Mutating an antibody Fv against a bacterial rhodanese domain-containing protein

The target was a bacterial rhodanese domain-containing protein, with this sequence: MKLGYTDVYCFRGGIPEWRSFSYPMVVNEASMKMRIKKLKPKKLAKLMKKTDIFVVDVRPKDFKRDSSFIIGSIHCPLLDLTERYHEFPKDKQIVLTDWAMRQSPLAAKYLINEGYPVIGVLKGGIERWKHDNLPVENR

The starting antibody Fv, numbered sequentially along each chain, was: VH: QVQLVQSGAEVKKPGSSVKVSCKASGGTFSRSRFSWVRQAPGQGLEWMGGILPIFGLANYAQKFQGRVTITADESTSTAYMELSSLRSEDTAVYYCARWFTSRRGKPSEYWGRGTLVTVSS VL: DIQMTQSPSTLSASVGDRVTITCRASEGIEDRLAWYQQKPGKAPKLLIYKASTLLSGVPSRFSGSRSGTEFTLTISSLQPDDFATYYCQQHASRPYTFGGGTKVEIK

Backbone model:
Amino acid sequence: MKLGYTDVYCFRGGIPEWRSFSYPMVVNEASMKMRIKKLKPKKLAKLMKKTDIFVVDVRPKDFKRDSSFIIGSIHCPLLDLTERYHEFPKDKQIVLTDWAMRQSPLAAKYLINEGYPVIGVLKGGIERWKHDNLPVENR
Amino acid sequence: QVQLVQSGAEVKKPGSSVKVSCKASGGTFSRSRFSWVRQAPGQGLEWMGGILPIFGLANYAQKFQGRVTITADESTSTAYMELSSLRSEDTAVYYCARWFTSRRGKPSEYWGRGTLVTVSS
Amino acid sequence: DIQMTQSPSTLSASVGDRVTITCRASEGIEDRLAWYQQKPGKAPKLLIYKASTLLSGVPSRFSGSRSGTEFTLTISSLQPDDFATYYCQQHASRPYTFGGGTKVEIK
């Protein structure tokens, strides 16, 4: 087993970082190809009634379009995630959301690579959650 | 060893643009946060903006919105800051700074040595 | 924008003195404050993040504390290497503003 290597393209696109080797390249490649489960709003709502799900909303702090959040969710803007994710529980299932699912998959992949038990992202984001008339709170 | 190497000093005329590079070595580029901070002669530090390359997200102080563009190129491990419509009050040393948190939760922050940009007629 | 009011602007001290520098945020920022040291002609160097956590390799004579929106950097026994300008910076809300700086000079 070599340090992380056959596909230098995943890292820098050019010159391999073979030294030393922190070449978890095989692991990193699998993570890059990871499929993130997309949970329909009603399915997530049902799961939340049965299980203590840690829901993280990654919308920007200054998101003007909408100030509503899934009840009980934590607001951690994507720009802050890499500094704040250590605060998240490792013993609860995690779901990421945003407005329309454009950025929540990126957050999910990041947290999975950091060893967090992410079960998916909210399909269609808060936009679809509200369209389905599911409960929110204003913040 | 982690290092940030910035491009060299520049002398510019008012109304022109400057693009400063910041090449990172060591550590994990994509997991780092890069910030740009300037310091006019004899003055304090002023945050301009930053980028999170893993997510492709740049962000800017309102003061610079419309004049500044911050980018990152993972293939060369280089962050860039471009400032347009230069004025004499933009004369400053421009620093890049890199914030990196290891998987064990150990943070580090590194700064380039700065790039002097002088704007004069 | 969150304003960071740093005091004093200049401080004269002798080797061995206890030095205290204060930053006050114009609104709540939780513990999202960093302290930097800068020597003339050099880039700033991070000392403390999250208000009170020392970065690896920073001498234990440096400490940080928080009371509400007021933050304090303390150097318990000033050393010759500590004569520098110190800045606080908040990371709670963009733009991530700096305090105005405190120059620590030899008396």

All structures and outcomes described here were computed, and none was measured.

For the binder carrying heavy-chain I54V, the predicted association with the target was on par with that of the parent sequence, meaning the best design so far. This CDR-H2 isoleucine lay against target Y110, and valine kept that contact as the binder shifted position. The extra carbon of isoleucine therefore seemed dispensable. The parent sequence was retained.

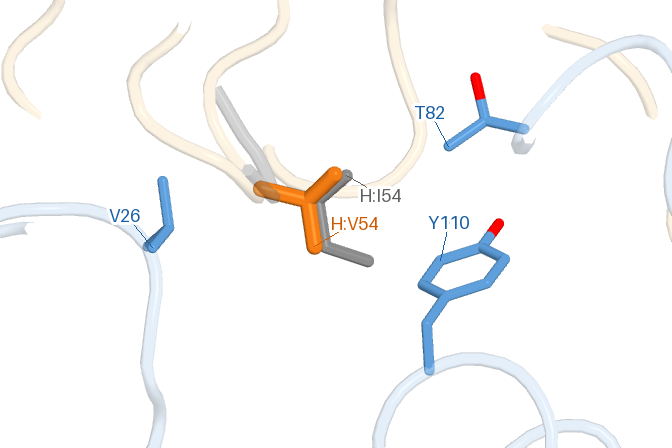
Heavy-chain I54V near target V26, T82 and Y110, with the old side chain in gray overlaid on the new pose, the new one in orange and target residues in blue. In every panel, a dashed line is a polar contact in that particular model; the discussion ignores those that don't recur across predictions.

Next came heavy-chain F55Y, whose predicted binding was far weaker than that of the parent sequence. The CDR-H2 phenylalanine had nestled among target L78, L81, L106 and Y110, whereas the mutant could not be placed reliably on the target. Tyrosine adds only a hydroxyl, but that group needs room and a hydrogen-bonding partner, and this largely hydrophobic site may have offered neither. The mutation was discarded.

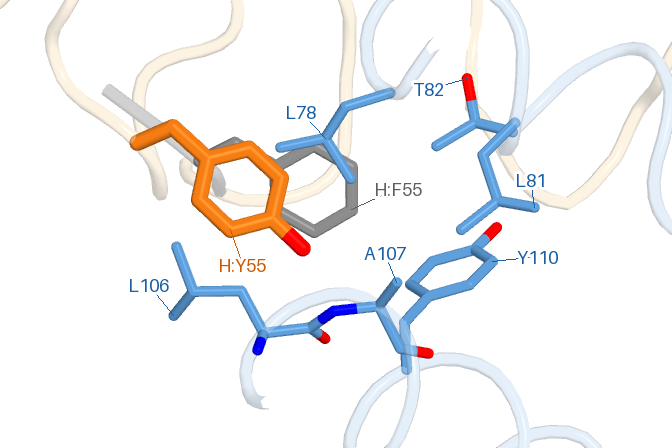
Heavy-chain F55Y overlaid on the earlier pose, among target L78, L81, T82, L106, A107 and Y110.

Heavy-chain R103P was computed against the parent sequence, and the outcome was flat for binding. In CDR-H3, the arginine had rested against target E114 and formed a salt bridge with it. Proline only grazed target Y85 and H86 in an altered pose. The salt bridge was apparently expendable, perhaps because heavy-chain R31 also paired with that glutamate. The parent sequence stayed unchanged.

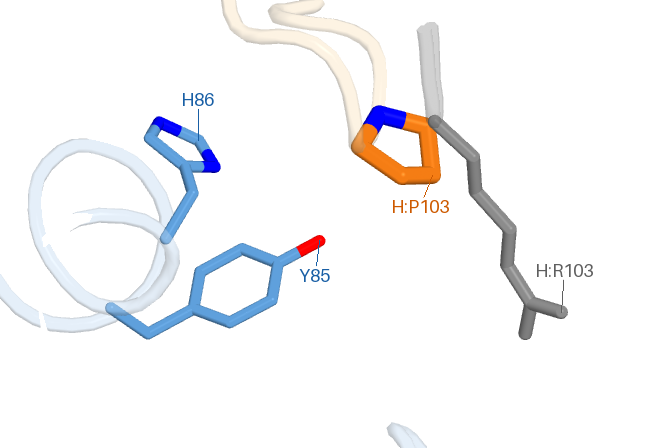
Heavy-chain R103P near target Y85 and H86, with the old binder overlaid on the new pose.

The light-chain R94Q mutant was predicted to be a better binder than the parent sequence. The CDR-L3 arginine had leaned on target L79, while glutamine made only glancing contact with target L79 and D80. As the binder moved, light-chain E27 gained a salt bridge to target K61, although light-chain D31 came close to the similarly charged target E87. The benefit may have come from the new salt bridge, or from removing an unpaired charge beside a leucine. This mutant became the parent sequence.

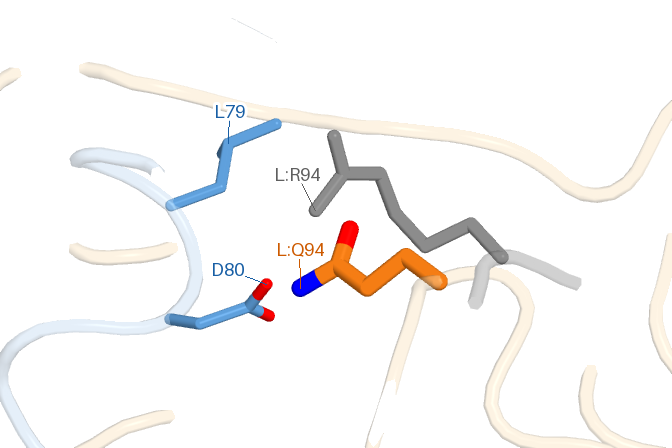
Light-chain R94Q near target L79 and D80, with the old binder overlaid on the new pose.

With heavy-chain G26L, the modelled association was about as favorable as that of the parent sequence. Neither glycine nor leucine at this CDR-H1 position touched the target consistently, though the pose changed. Added hydrophobic bulk presumably offered little without a surface to cover, and the mutation was not kept.

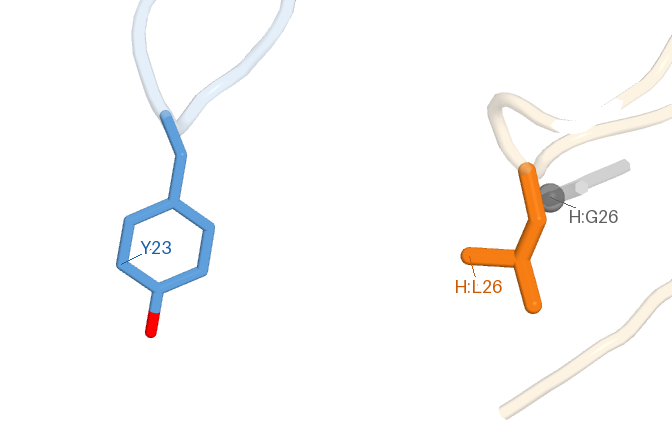
Heavy-chain G26L, shown with target Y23.

For light-chain S93T, predicted binding was level with that of the parent sequence. Serine and threonine, both small and hydroxyl-bearing, each sat against target K61 from CDR-L3. The binder repositioned and light-chain D31 was no longer close to target E87, but relieving that possible repulsion brought no evident gain. Serine was retained.

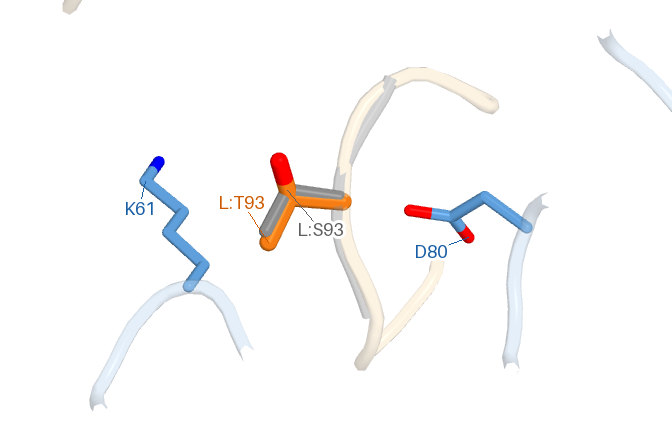
Light-chain S93T near target K61 and D80, with the old binder overlaid on the new pose.

The computed effect of heavy-chain L52K on binding was strongly negative relative to the parent sequence. The CDR-H2 leucine had been in contact with target L79 and T82, and with lysine no dependable binding arrangement emerged. Burying a charge is costly unless an opposite charge compensates for the lost water, which probably made lysine a poor match here. The mutation was dropped.

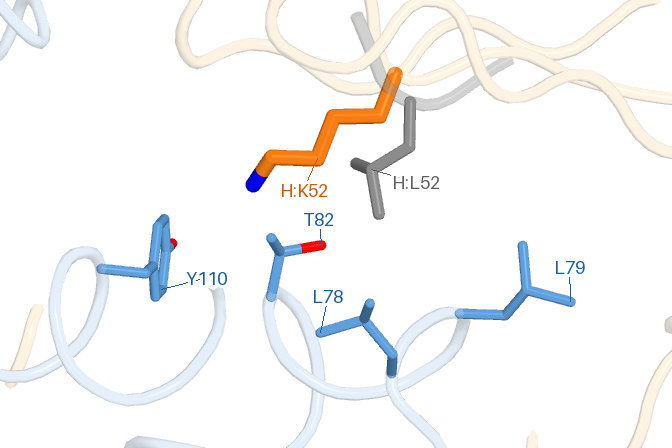
Heavy-chain L52K overlaid on the earlier pose, beside target L78, L79, T82 and Y110.

The light-chain K50R mutant was expected to bind about as well as the parent sequence. The CDR-L2 lysine had no consistent partner on the target, whereas arginine reached target E87 to form a salt bridge in an adjusted pose. A salt bridge can add little when water already solvates both charges well, which may have applied here. The mutation was not carried forward.

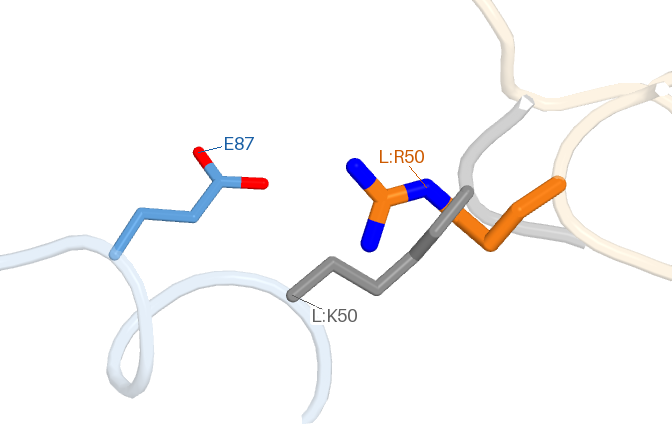
Light-chain K50R, shown with target E87.

For the binder carrying light-chain Y96R, association was predicted to be favored over that of the parent sequence. The CDR-L3 tyrosine had hydrogen-bonded to target D80, and arginine formed salt bridges with both target D80 and E83. The binder also resettled, bringing heavy-chain T101 against target E83 and separating light-chain D31 from target E87. Arginine's broad, positively charged tip plausibly suited these neighboring acids better than a neutral hydroxyl did. This mutant, which still carried light-chain R94Q, became the parent sequence.

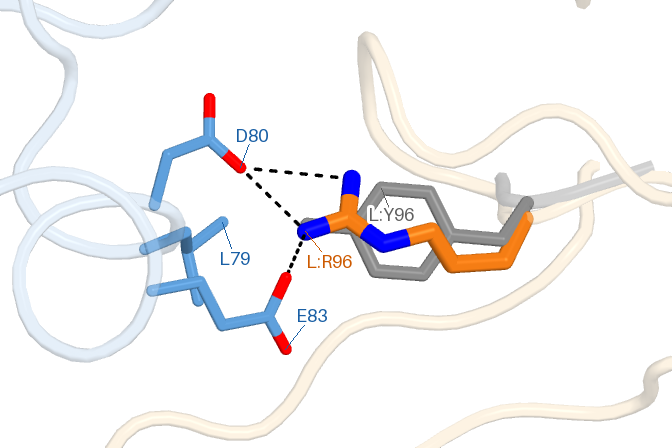
Light-chain Y96R near target L79, D80 and E83, with the old binder overlaid on the new pose.

When heavy-chain T101V was assessed, its predicted binding was weaker than that of the parent sequence. The CDR-H3 threonine had lain against target E83, but valine met target Y85 and H86 in a displaced pose. The two side chains are similar in shape, with a methyl in valine replacing the hydroxyl, so the more polar one may have been the better neighbor for the glutamate. Threonine stayed.

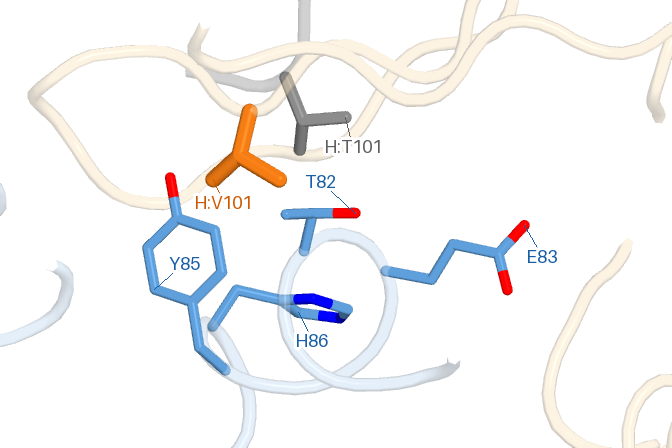
Heavy-chain T101V near target T82, E83, Y85 and H86.

Heavy-chain L57F was computed to be negative for binding compared with the parent sequence. Like leucine, phenylalanine at this CDR-H2 position contacted target L78 and L79. However, heavy-chain F55 lost its contact with target L81, while heavy-chain R31 gained a hydrogen bond to target Y85. The bulkier ring may have disturbed the seating of heavy-chain F55 by more than that bond could repay. The mutation was set aside.

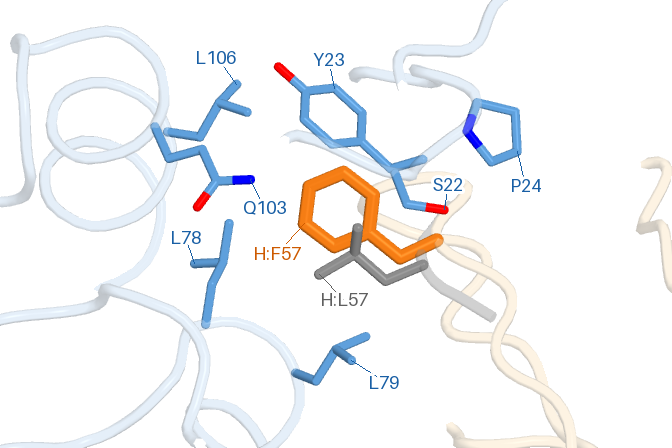
Heavy-chain L57F near target S22, Y23, P24, L78, L79, Q103 and L106.

The heavy-chain R31M mutant was modelled to be as good a binder as the parent sequence. This CDR-H1 position gave up its salt bridge to target E114, and methionine instead lay against target Y110. Nonpolar contact may have compensated for the lost charge pair, leaving the parent sequence in place.

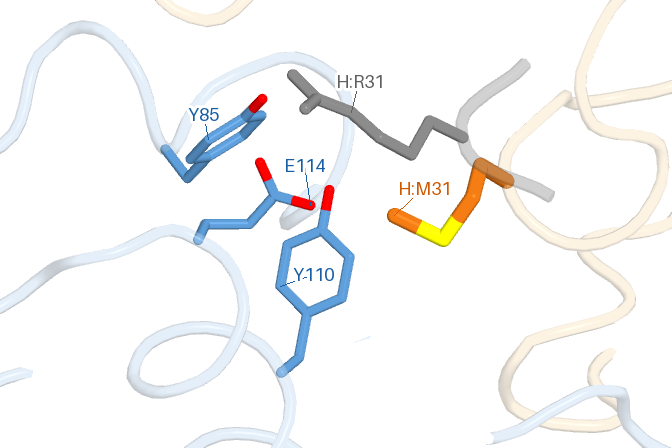
Heavy-chain R31M near target Y85, Y110 and E114.

With heavy-chain R31Y, the predicted association was on par with that of the parent sequence. Tyrosine likewise traded the salt bridge with target E114 for contact with target Y110, while the binder shifted and heavy-chain I54 lost touch with that same ring. Heavy-chain position 31 thus appeared to tolerate quite different chemistries. This mutation was not kept either.

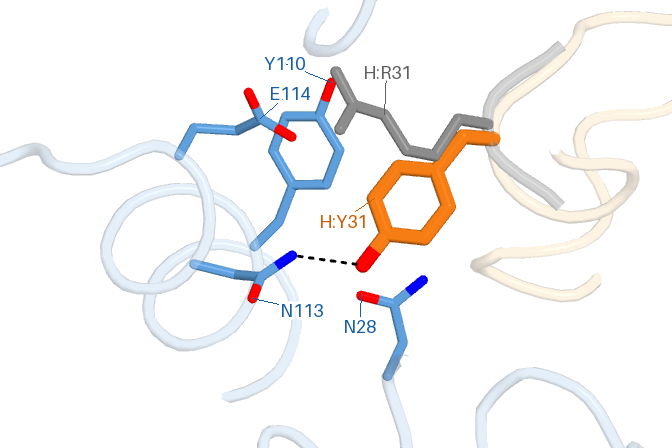
Heavy-chain R31Y near target N28, Y110, N113 and E114, with the old binder overlaid on the new pose.

The next mutant combined heavy-chain R31K, I54V and R103P, and its predicted binding was stronger than that of the parent sequence. Lysine preserved the salt bridge to target E114, and valine preserved the contact with target Y110. Heavy-chain R103 had lain against target Y85 and E114, forming a salt bridge with the latter, whereas proline only brushed target Y85, H86 and E114. These contacts did not explain the gain. Heavy-chain I54V and R103P had each been neutral in the starting sequence, and R31K was never tested alone, so no single mutation could be credited. All three entered the parent sequence.

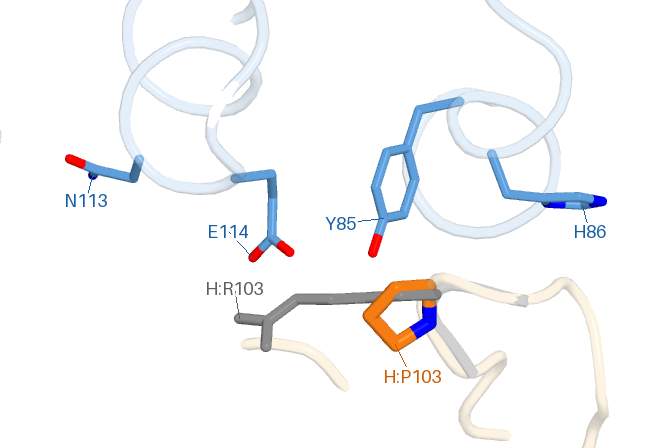
Heavy-chain R103P near target Y85, H86, N113 and E114.

Heavy-chain T28G and W99L were computed together with light-chain A92D, and the outcome was flat for binding relative to the parent sequence. Heavy-chain position 28 in CDR-H1 had no stable target contact before or after, and leucine took over from tryptophan against target E83 in CDR-H3. In CDR-L3, alanine had skimmed target D80, while aspartate skimmed target K61, D80 and R84 in a changed pose. Each mutation may have been harmless, or their effects may have cancelled. None was adopted.

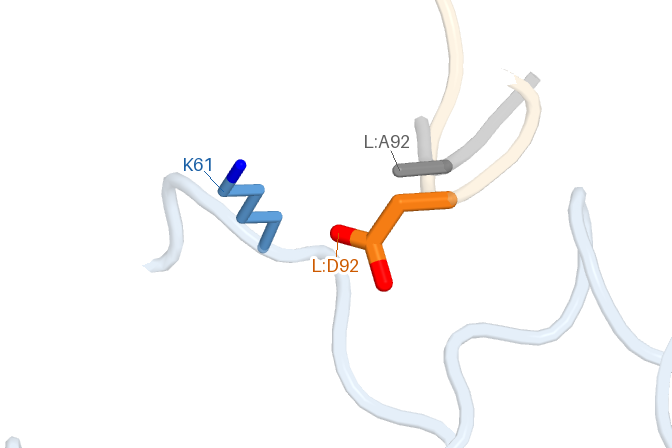
Light-chain A92D, shown with target K61.

The best design overall carried light-chain R94Q and Y96R with heavy-chain R31K, I54V and R103P. It was predicted to bind far better than the starting Fv, through a confidently modelled interface.

Its sequence was: VH: QVQLVQSGAEVKKPGSSVKVSCKASGGTFSKSRFSWVRQAPGQGLEWMGGILPVFGLANYAQKFQGRVTITADESTSTAYMELSSLRSEDTAVYYCARWFTSPRGKPSEYWGRGTLVTVSS VL: DIQMTQSPSTLSASVGDRVTITCRASEGIEDRLAWYQQKPGKAPKLLIYKASTLLSGVPSRFSGSRSGTEFTLTISSLQPDDFATYYCQQHASQPRTFGGGTKVEIK

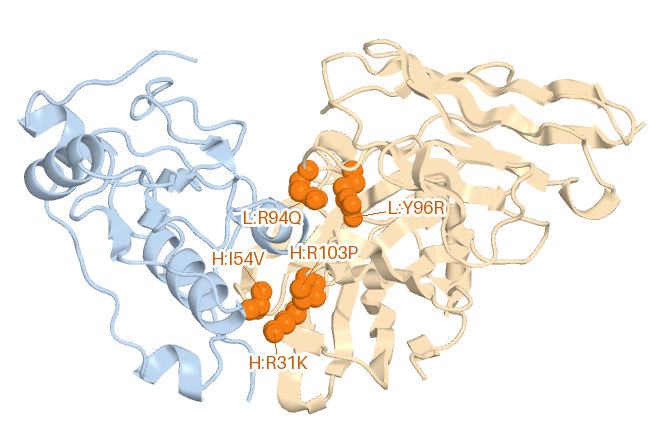
The final complex, with the target in pale blue, the binder in pale orange and side chains that differ from the start as orange spheres.

Above all, the predictions favored a closely fitted, nonpolar CDR-H2 over target L78, L79, L81, T82, L106 and Y110. That meant phenylalanine at heavy-chain 55, leucine at 52 and 57, and valine or isoleucine at 54. The changes to avoid on this chain were an added hydroxyl at 55, a lysine's charge at 52 and aromatic bulk at 57.

Around target D80 and E83, the predictions favored positive and polar partners. Light-chain R96 and heavy-chain R33 both formed salt bridges with target E83 in the final model, although heavy-chain R33 was never varied, and threonine was preferred to valine at heavy-chain 101. Beside target L79, neutral glutamine was preferred to arginine at light-chain 94, while light-chain E27 and S93 engaged target K61. Charge pairing near target E87 and E114 appeared more negotiable, since adding or removing a salt bridge there through a single mutation left predicted binding about the same.